A threonine on a strand of the target lay at the heart of the binding site, ringed by side chains of a nanobody (VHH). The target was a bacterial phosphonate metabolism protein of the transferase hexapeptide repeat family. All structures, and every judgement of whether binding rose, fell or held steady, came from computation rather than measurement.

Target sequence: MPKVNLGPEPLVEANVLLRNAVLGAYTHIQAHSVLHEVVLGDYSYCAGYNQIDYAAIGKFCSIASFVRINPGNHPTYTRVAQHHFTYRSSDYGMGEDDKAFFDWRRSRPVTIGNDVWIGHNASILPGVIVGNGAVIGTGAVVTRDVAPYSIVAGVPAGKIGMRFPEGLIERIEASRWWDWDYDTLKERLPDFRDLDTFIYKYL

Starting nanobody: QLQLVESGGGLVQAGGSLRLSCTASGSARRMGWFRQGPGKEREFVASISVSLGIAYYVDSVKGRFTISRDNAKNTLYLQMNSLKSEDTAVYYCAAFTPENPGEYDHWGKGTRVTVSS

Co-folded model of the target and the binder:
Amino acid sequence: MPKVNLGPEPLVEANVLLRNAVLGAYTHIQAHSVLHEVVLGDYSYCAGYNQIDYAAIGKFCSIASFVRINPGNHPTYTRVAQHHFTYRSSDYGMGEDDKAFFDWRRSRPVTIGNDVWIGHNASILPGVIVGNGAVIGTGAVVTRDVAPYSIVAGVPAGKIGMRFPEGLIERIEASRWWDWDYDTLKERLPDFRDLDTFIYKYL
Amino acid sequence: QLQLVESGGGLVQAGGSLRLSCTASGSARRMGWFRQGPGKEREFVASISVSLGIAYYVDSVKGRFTISRDNAKNTLYLQMNSLKSEDTAVYYCAAFTPENPGEYDHWGKGTRVTVSS
Repeated sequence: MPKVNLGPEPLVEANVLLRNAVLGAYTHIQAHSVLHEVVLGDYSYCAGYNQIDYAAIGKFCSIASFVRINPGNHPTYTRVAQHHFTYRSSDYGMGEDDKAFFDWRRSRPVTIGNDVWIGHNASILPGVIVGNGAVIGTGAVVTRDVAPYSIVAGVPAGKIGMRFPEGLIERIEASRWWDWDYDTLKERLPDFRDLDTFIYKYL
Repeated sequence: QLQLVESGGGLVQAGGSLRLSCTASGSARRMGWFRQGPGKEREFVASISVSLGIAYYVDSVKGRFTISRDNAKNTLYLQMNSLKSEDTAVYYCAAFTPENPGEYDHWGKGTRVTVSS
């Protein structure tokens, strides 16, 4: 497997489509992913074949393959026709596209905190907020907010556990370790490899 | 029951700055700013998740506007820099409450911003 060298500039692989995306330092976007109006925080990566729309994603996120974030809502309850001819009307030669509809879609971004793990083939629906440290299981369909450090799975996704006890979660949050600079992270790397060492030294 | 009260609107020259405030009387999951220009439909400007403090902006205001929140005062801010005549609008504060996931179901009365050329 080839080594990659991550640095201050994002590493973007072949056949990635970026439209109005802002990528942080030490980020990696693997092949065949589509990011549309996305902010991706430092150190976050996504594997291949992802489609992500209207999302703000924090630091140190691990996004697997075939993840769908913010699939487009349709006007099911507000228009007689839910078909896109009413908002992509120019594609049909029927008039201008409905800018207000796309502004409304954009107003419901998915927001994902820091150190979130999103499993292979998961979907996260519009407007969802995923807390720091959360885990989203393989194949999950997330329809509601996910609490920090909780583990969710299934369709629709439900909570199946927590990574840590609440007292420890509070201390980890207070540390804000995801804001440490590169040199601090490098120096403290061995301490990240053992939970008890990290707790003793920093929490 | 959740009440949102905006303030800070006014008249400002193009290139100038203005800071809007919105005080909330209760809990929200996400707060945001919308605006409605003369003769136009209301449009989304920016939002912030309350729990994470992470902002999201439309492209037309990126780099010029900053949304932020003071958790202690339960107050949302919109710092608007490098203002243009196109930014003239009534600005509305809006919120997702815990009871209604995914919808902006509470709105302020708005505060007027006029950018003179």

Residues were numbered sequentially along each chain, without an antibody numbering scheme, making that threonine target Thr111. Every replacement was made in the binder, and each variant was compared with the best design so far, initially the starting nanobody.

## Trial 1: Tyr56 to Leu

Replacing Tyr56 with Leu sharply decreased predicted affinity. At the edge of the binder's CDR2 loop, the tyrosine had hydrogen-bonded to the backbone of target Glu37 and rested against target Tyr54, Ala55 and Pro109. Leucine offered neither hydroxyl nor ring, and no reliable bound structure emerged.

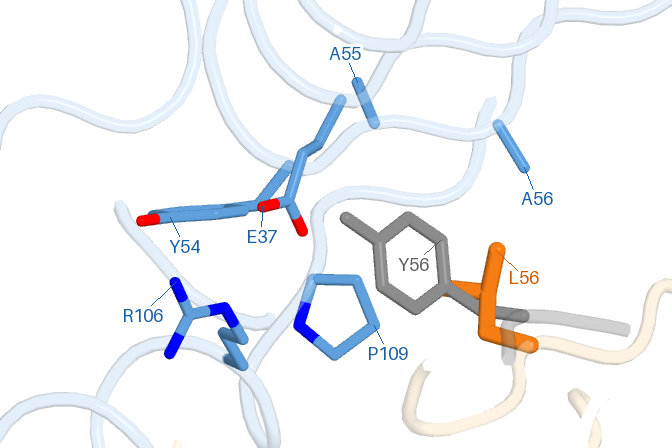
Binder Tyr56 (gray) to Leu (orange), with target residues in blue, including Glu37, Tyr54, Ala55 and Pro109. Only one of the repeated predictions is pictured each time, with dashes for its possible hydrogen bonds; the description keeps to bonds found in a majority of the models.

## Trial 2: Tyr56 to Ile

Tyr56 to Ile scored far below the starting design, and its placement was uncertain. Like leucine, isoleucine could not hydrogen-bond to target Glu37, suggesting that hydrophobicity alone was insufficient here.

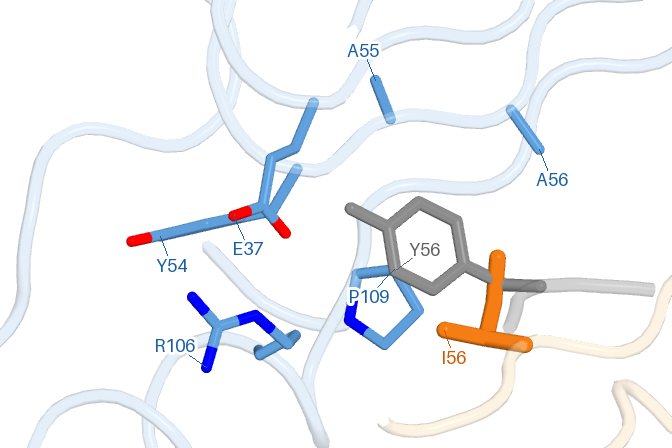
Binder Tyr56 to Ile, beside target Glu37, Tyr54 and Pro109.

## Trial 3: Ser49 to Asn

With Ser49 to Asn, computed binding went down steeply. This small CDR2 residue had fitted against target Thr111 and Ile129. The longer amide may have crowded them, although the variant could not be positioned well enough to tell.

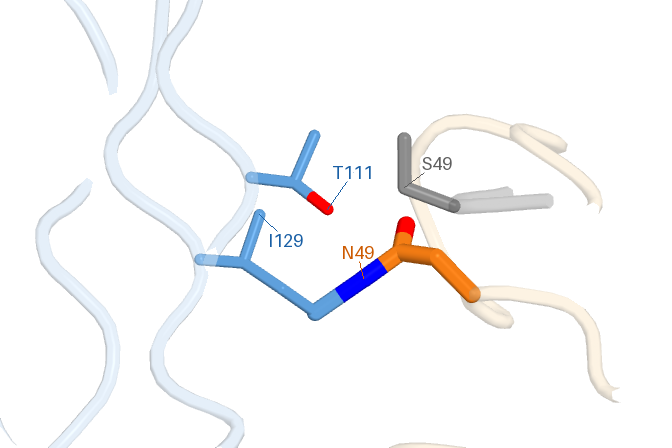
Binder Ser49 to Asn, with target Thr111 and Ile129.

## Trial 4: Arg30 to Phe

Arg30 to Phe, in CDR1, greatly decreased predicted affinity. The arginine had hydrogen-bonded to target Thr111 and the backbone of target Pro109 while leaning on target Ile129. A phenyl ring cannot donate such bonds, which may explain why no convincing complex was predicted.

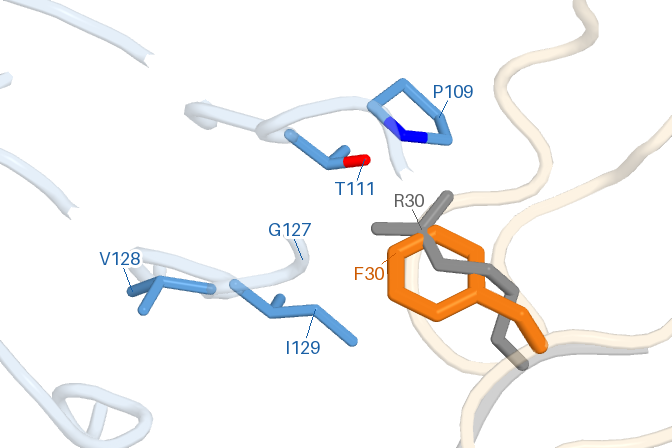
Binder Arg30 to Phe, near target Pro109, Thr111 and Ile129.

## Trial 5: Ser49 to Leu

The Ser49 to Leu variant scored far below the starting design and lacked a dependable binding geometry. Leucine might have suited the nonpolar target Ile129, but it fared poorly just as asparagine had, pointing to size as the likely problem.

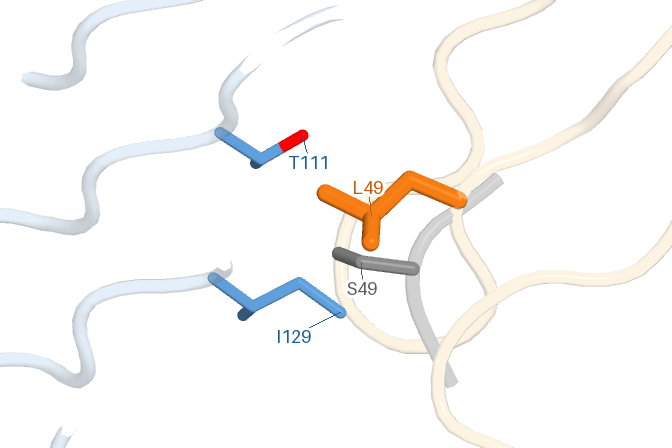
Binder Ser49 to Leu, alongside target Thr111 and Ile129.

## Trial 6: Arg29 to His

Changing Arg29 to His sent computed binding far down. The CDR1 arginine had formed a salt bridge with target Asp145. Histidine, shorter and mostly uncharged at neutral pH, probably could not sustain it, though the new contacts remained unresolved.

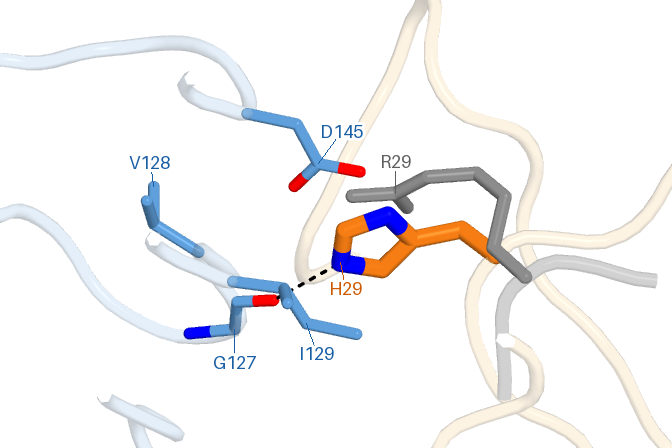
Binder Arg29 to His, with target Gly127, Ile129 and Asp145.

## Trial 7: Ile54 to Met

Ile54 to Met, in CDR2, greatly increased predicted affinity. Isoleucine had lain against target Thr111 alone, whereas methionine kept that contact and also reached target Ala56, Ile57 and Ile112. Its longer, flexible, unbranched side chain apparently settled across neighbouring strands that isoleucine could not span. Elsewhere, binder Arg29 gained a hydrogen bond to the backbone of target Gly127. This variant became the best design so far, and Met54 was carried forward.

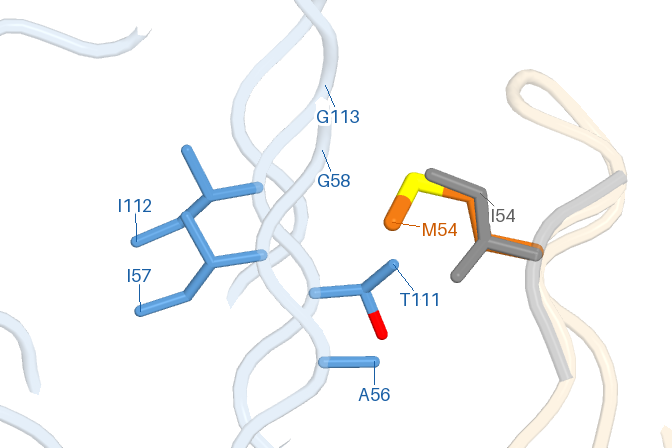
Binder Ile54 to Met, among target Ala56, Ile57, Thr111 and Ile112.

## Trial 8: Positions 51, 52 and 103

Together, Ser51 to Trp, Leu52 to Phe and Glu103 to Val scored far below the Met54 design. Binder Ser51 had only grazed target Ile129, while binder Leu52 had covered target Thr111, Gly113, Ile129 and Gly131. In CDR3, Glu103 had made a salt bridge with target Arg108. Added bulk or lost charge could have been responsible, but the effects were inseparable and the modelled complex was unreliable.

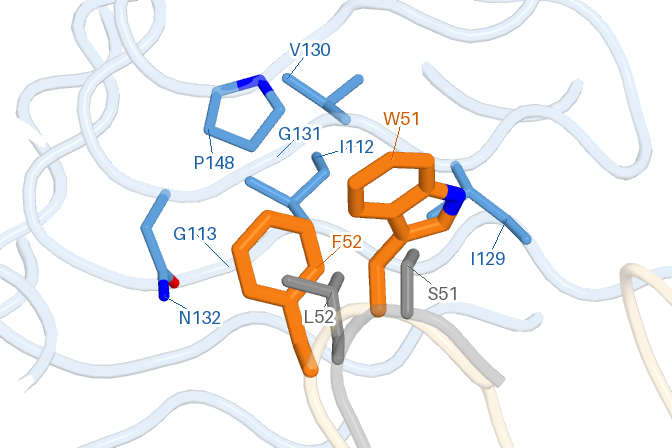
Binder Leu52 to Phe and Ser51 to Trp, overlaid on the earlier design's pose near target Gly113, Ile129 and Gly131.

## Trial 9: Tyr56 to Thr

Computed binding dropped sharply with Tyr56 to Thr, and no clear docking position was found. Threonine retained a hydroxyl but was probably too short to reach target Glu37 or replace the ring against target Tyr54 and Pro109.

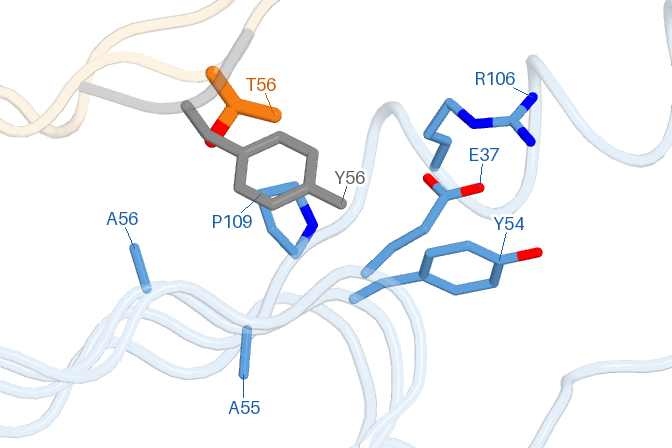
Binder Tyr56 to Thr, next to target Glu37, Tyr54 and Pro109.

## Trial 10: Positions 49, 55 and 103

Combining Ser49 to Asn, Ala55 to Leu and Glu103 to Arg caused a large decrease in predicted affinity and left the interface undefined. Binder Ala55 had only brushed target Ala56, and the reversal at binder position 103 would have turned attraction to target Arg108 into repulsion. Because Ser49 to Asn had already been costly alone, the other replacements could not be assigned blame.

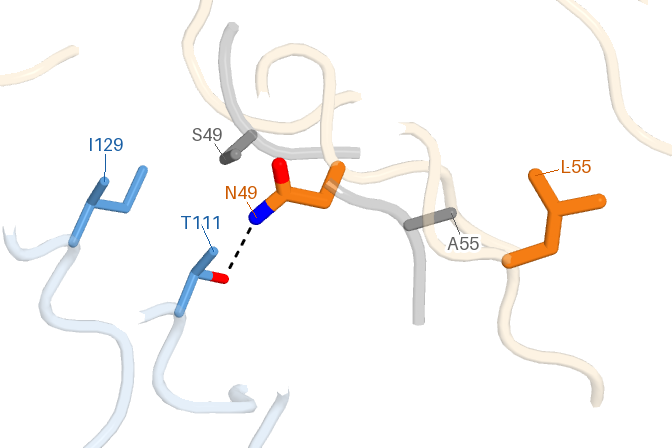
Binder Ser49 to Asn and Ala55 to Leu, with target Thr111 and Ile129.

## Trial 11: Positions 52, 96 and 100

A variant carrying Leu52 to Ser, Phe96 to His and Asn100 to Trp scored far below the best design so far and could not be placed securely. In CDR3, Phe96 had made only marginal contact with target Arg108 and Gly127, and Asn100 had no consistent partner. Losing leucine's packing around target Ile129 was therefore a plausible cause, though never tested alone.

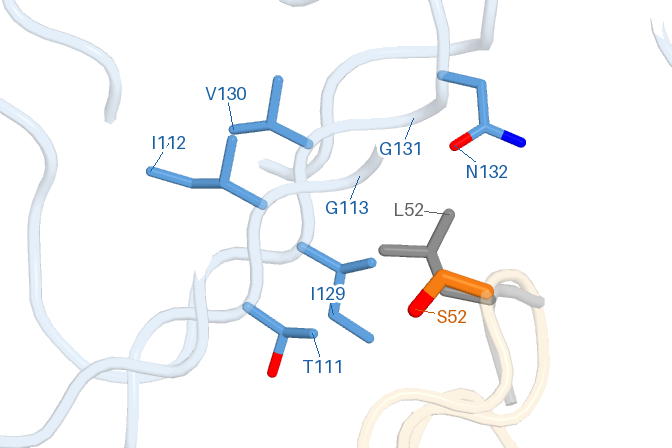
Binder Leu52 to Ser, superimposed on the earlier design's pose beside target Thr111, Gly113, Ile129 and Gly131.

## Trial 12: Tyr56 to Asp

Predicted affinity decreased steeply with Tyr56 to Asp. No trustworthy structure resulted, but aspartate would have removed the aromatic packing and brought negative charge toward target Glu37.

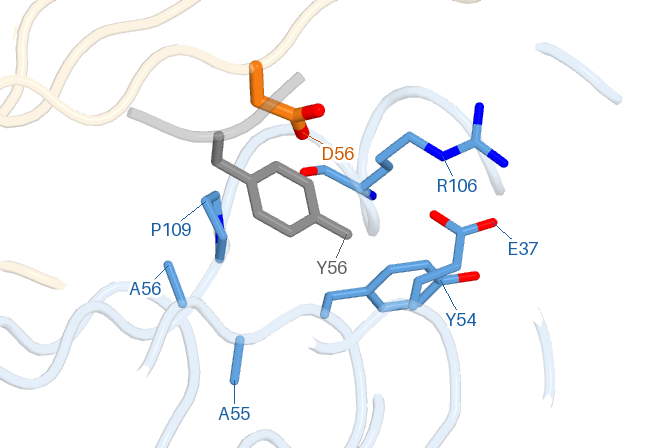
Binder Tyr56 to Asp, near target Glu37, Tyr54 and Ala55.

## Trial 13: Arg30 to Ala

Arg30 to Ala took computed binding far down, leaving the binder's position in doubt. In the Met54 design, this arginine had hydrogen-bonded to target Thr111 and the backbones of target Pro109 and Gly127, and lay along target Pro109 and Ile129. A methyl group presumably could not bridge that surface.

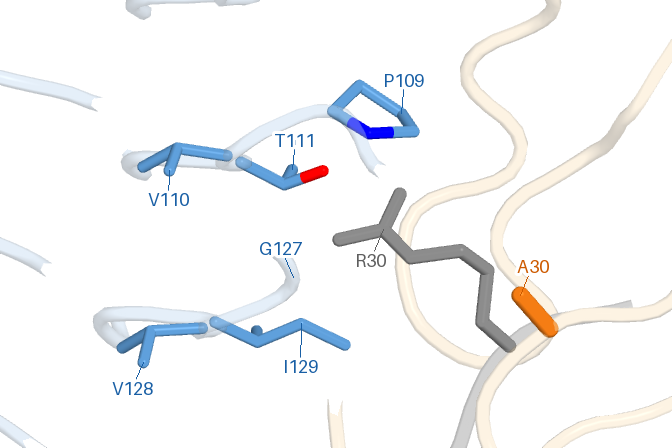
Binder Arg30 to Ala, with target Pro109, Thr111, Gly127 and Ile129.

## Trial 14: Ser49 to Tyr

Ser49 to Tyr scored far below the best design so far, with no well-defined complex. As with asparagine and leucine, the result suggested little spare room against target Thr111 and Ile129.

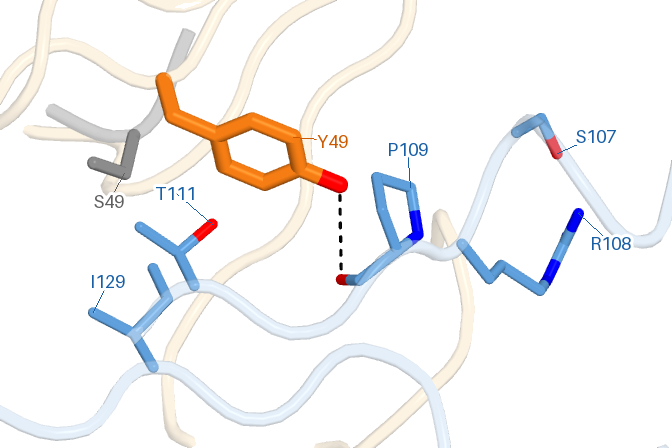
Binder Ser49 to Tyr, beside target Pro109, Thr111 and Ile129.

## Trial 15: Arg30 to Ile

A large decrease in predicted affinity followed Arg30 to Ile. Although its contacts could not be established, isoleucine lacked arginine's reach and its hydrogen-bond donors for the backbone of target Pro109 and Gly127. Nonpolar groups of varied size thus seemed poor substitutes.

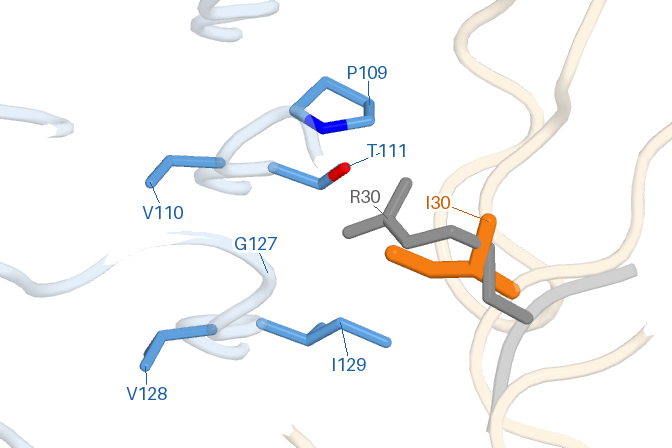
Binder Arg30 to Ile, alongside target Pro109, Gly127 and Ile129.

## Trial 16: Positions 51, 56 and 104

With Ser51 to Thr, Tyr56 to Trp and Tyr104 to Asn, computed binding went down sharply and the bound arrangement became uncertain. Binder Tyr104 had rested on target Ser107 and hydrogen-bonded to its backbone, whereas binder Ser51 was peripheral. Tryptophan kept position 56 aromatic but changed its shape and removed the hydroxyl. Either tyrosine's loss may have mattered, but no replacement was isolated.

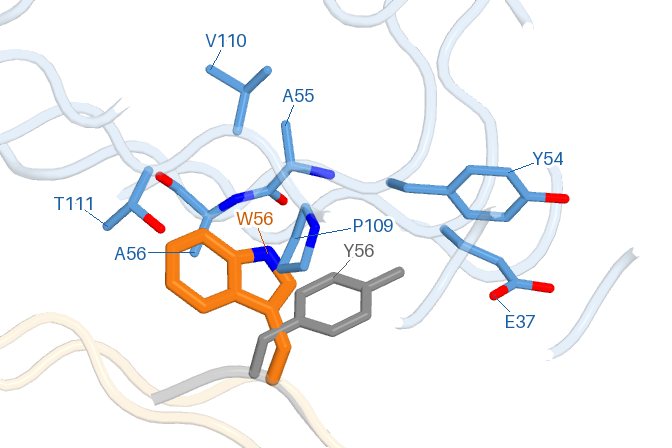
Binder Tyr56 to Trp, overlaid on the earlier design's pose with target Glu37, Tyr54 and Pro109.

## Trial 17: Arg29 to Gln

Arg29 to Gln scored far below the best design so far and yielded no credible pose. The arginine had engaged both target Asp145 and the backbone of target Gly127. Glutamine could form hydrogen bonds but no salt bridge, suggesting, as histidine had, a need for charge or length.

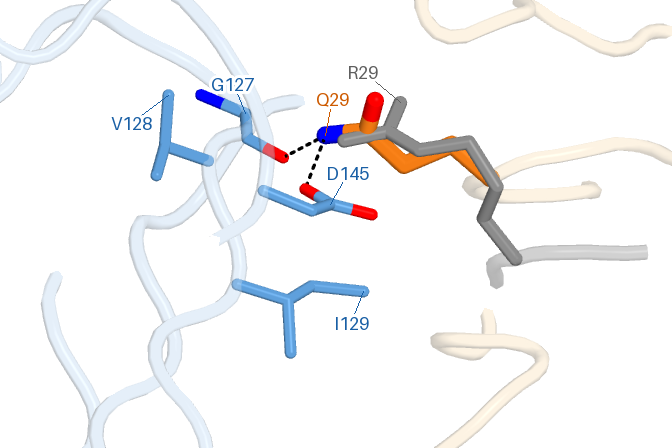
Binder Arg29 to Gln, near target Gly127 and Asp145.

## Trial 18: Positions 96, 101 and 102

Together, Phe96 to Glu, Pro101 to Glu and Gly102 to Asp increased predicted affinity. All lay in CDR3 and converged on target Arg108. Binder Glu96 formed a salt bridge with it, where phenylalanine had scarcely made contact. Binder Glu101 added a backbone hydrogen bond that the proline had not made, and binder Asp102 preserved the glycine's backbone bond.

There were apparent costs: binder Arg29 came near the like-charged target Arg108, and binder Arg30 lost its hydrogen bond to target Thr111 and its packing against target Pro109 and Ile129. An acidic loop plausibly complemented the target arginine enough to outweigh these, though no single replacement could be credited. All three were kept.

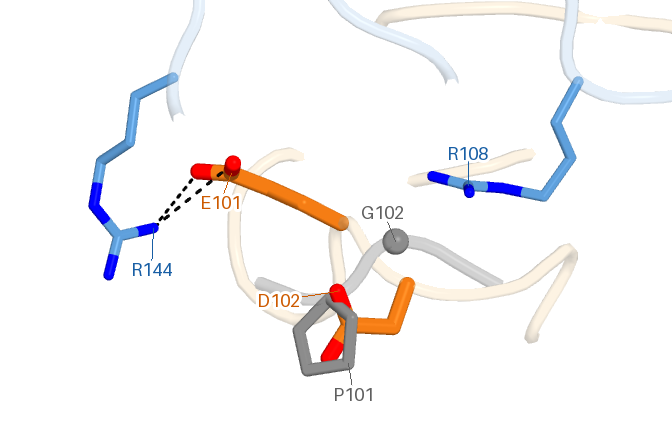
Binder Pro101 to Glu and Gly102 to Asp, with the old binder laid onto the new pose beside target Arg108 and Arg144.

## The best design

The best design overall combined Ile54 to Met, Phe96 to Glu, Pro101 to Glu and Gly102 to Asp. It scored far above the starting nanobody, and its interface was predicted with confidence.

Final sequence: QLQLVESGGGLVQAGGSLRLSCTASGSARRMGWFRQGPGKEREFVASISVSLGMAYYVDSVKGRFTISRDNAKNTLYLQMNSLKSEDTAVYYCAAETPENEDEYDHWGKGTRVTVSS

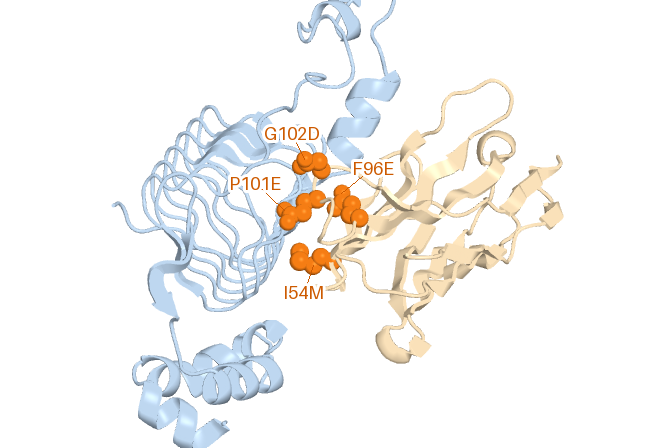
The whole final complex, with the target pale blue, the binder pale orange and side chains that differ from the start as orange spheres.

## What the predictions favored

In and beside CDR2, the predictions favored a close fit around target Thr111: a small serine at binder position 49, a long, flexible methionine at 54, and a tyrosine at 56 that supplied both ring packing and a hydrogen bond. In CDR1 they favored arginines at 29 and 30, reaching target Asp145 and the backbone of target Pro109 and Gly127. In CDR3 they favored acidic residues at 96, 101 and 102, as a group, around target Arg108. Binder Leu52 and Tyr104 also carried contacts but were changed only in combination, while binder Phe34, Phe44 and Asp59 touched the target and went untested.

The changes to avoid, according to these predictions, were enlarging binder Ser49, exchanging either CDR1 arginine for an uncharged residue, and giving up the tyrosine at binder position 56.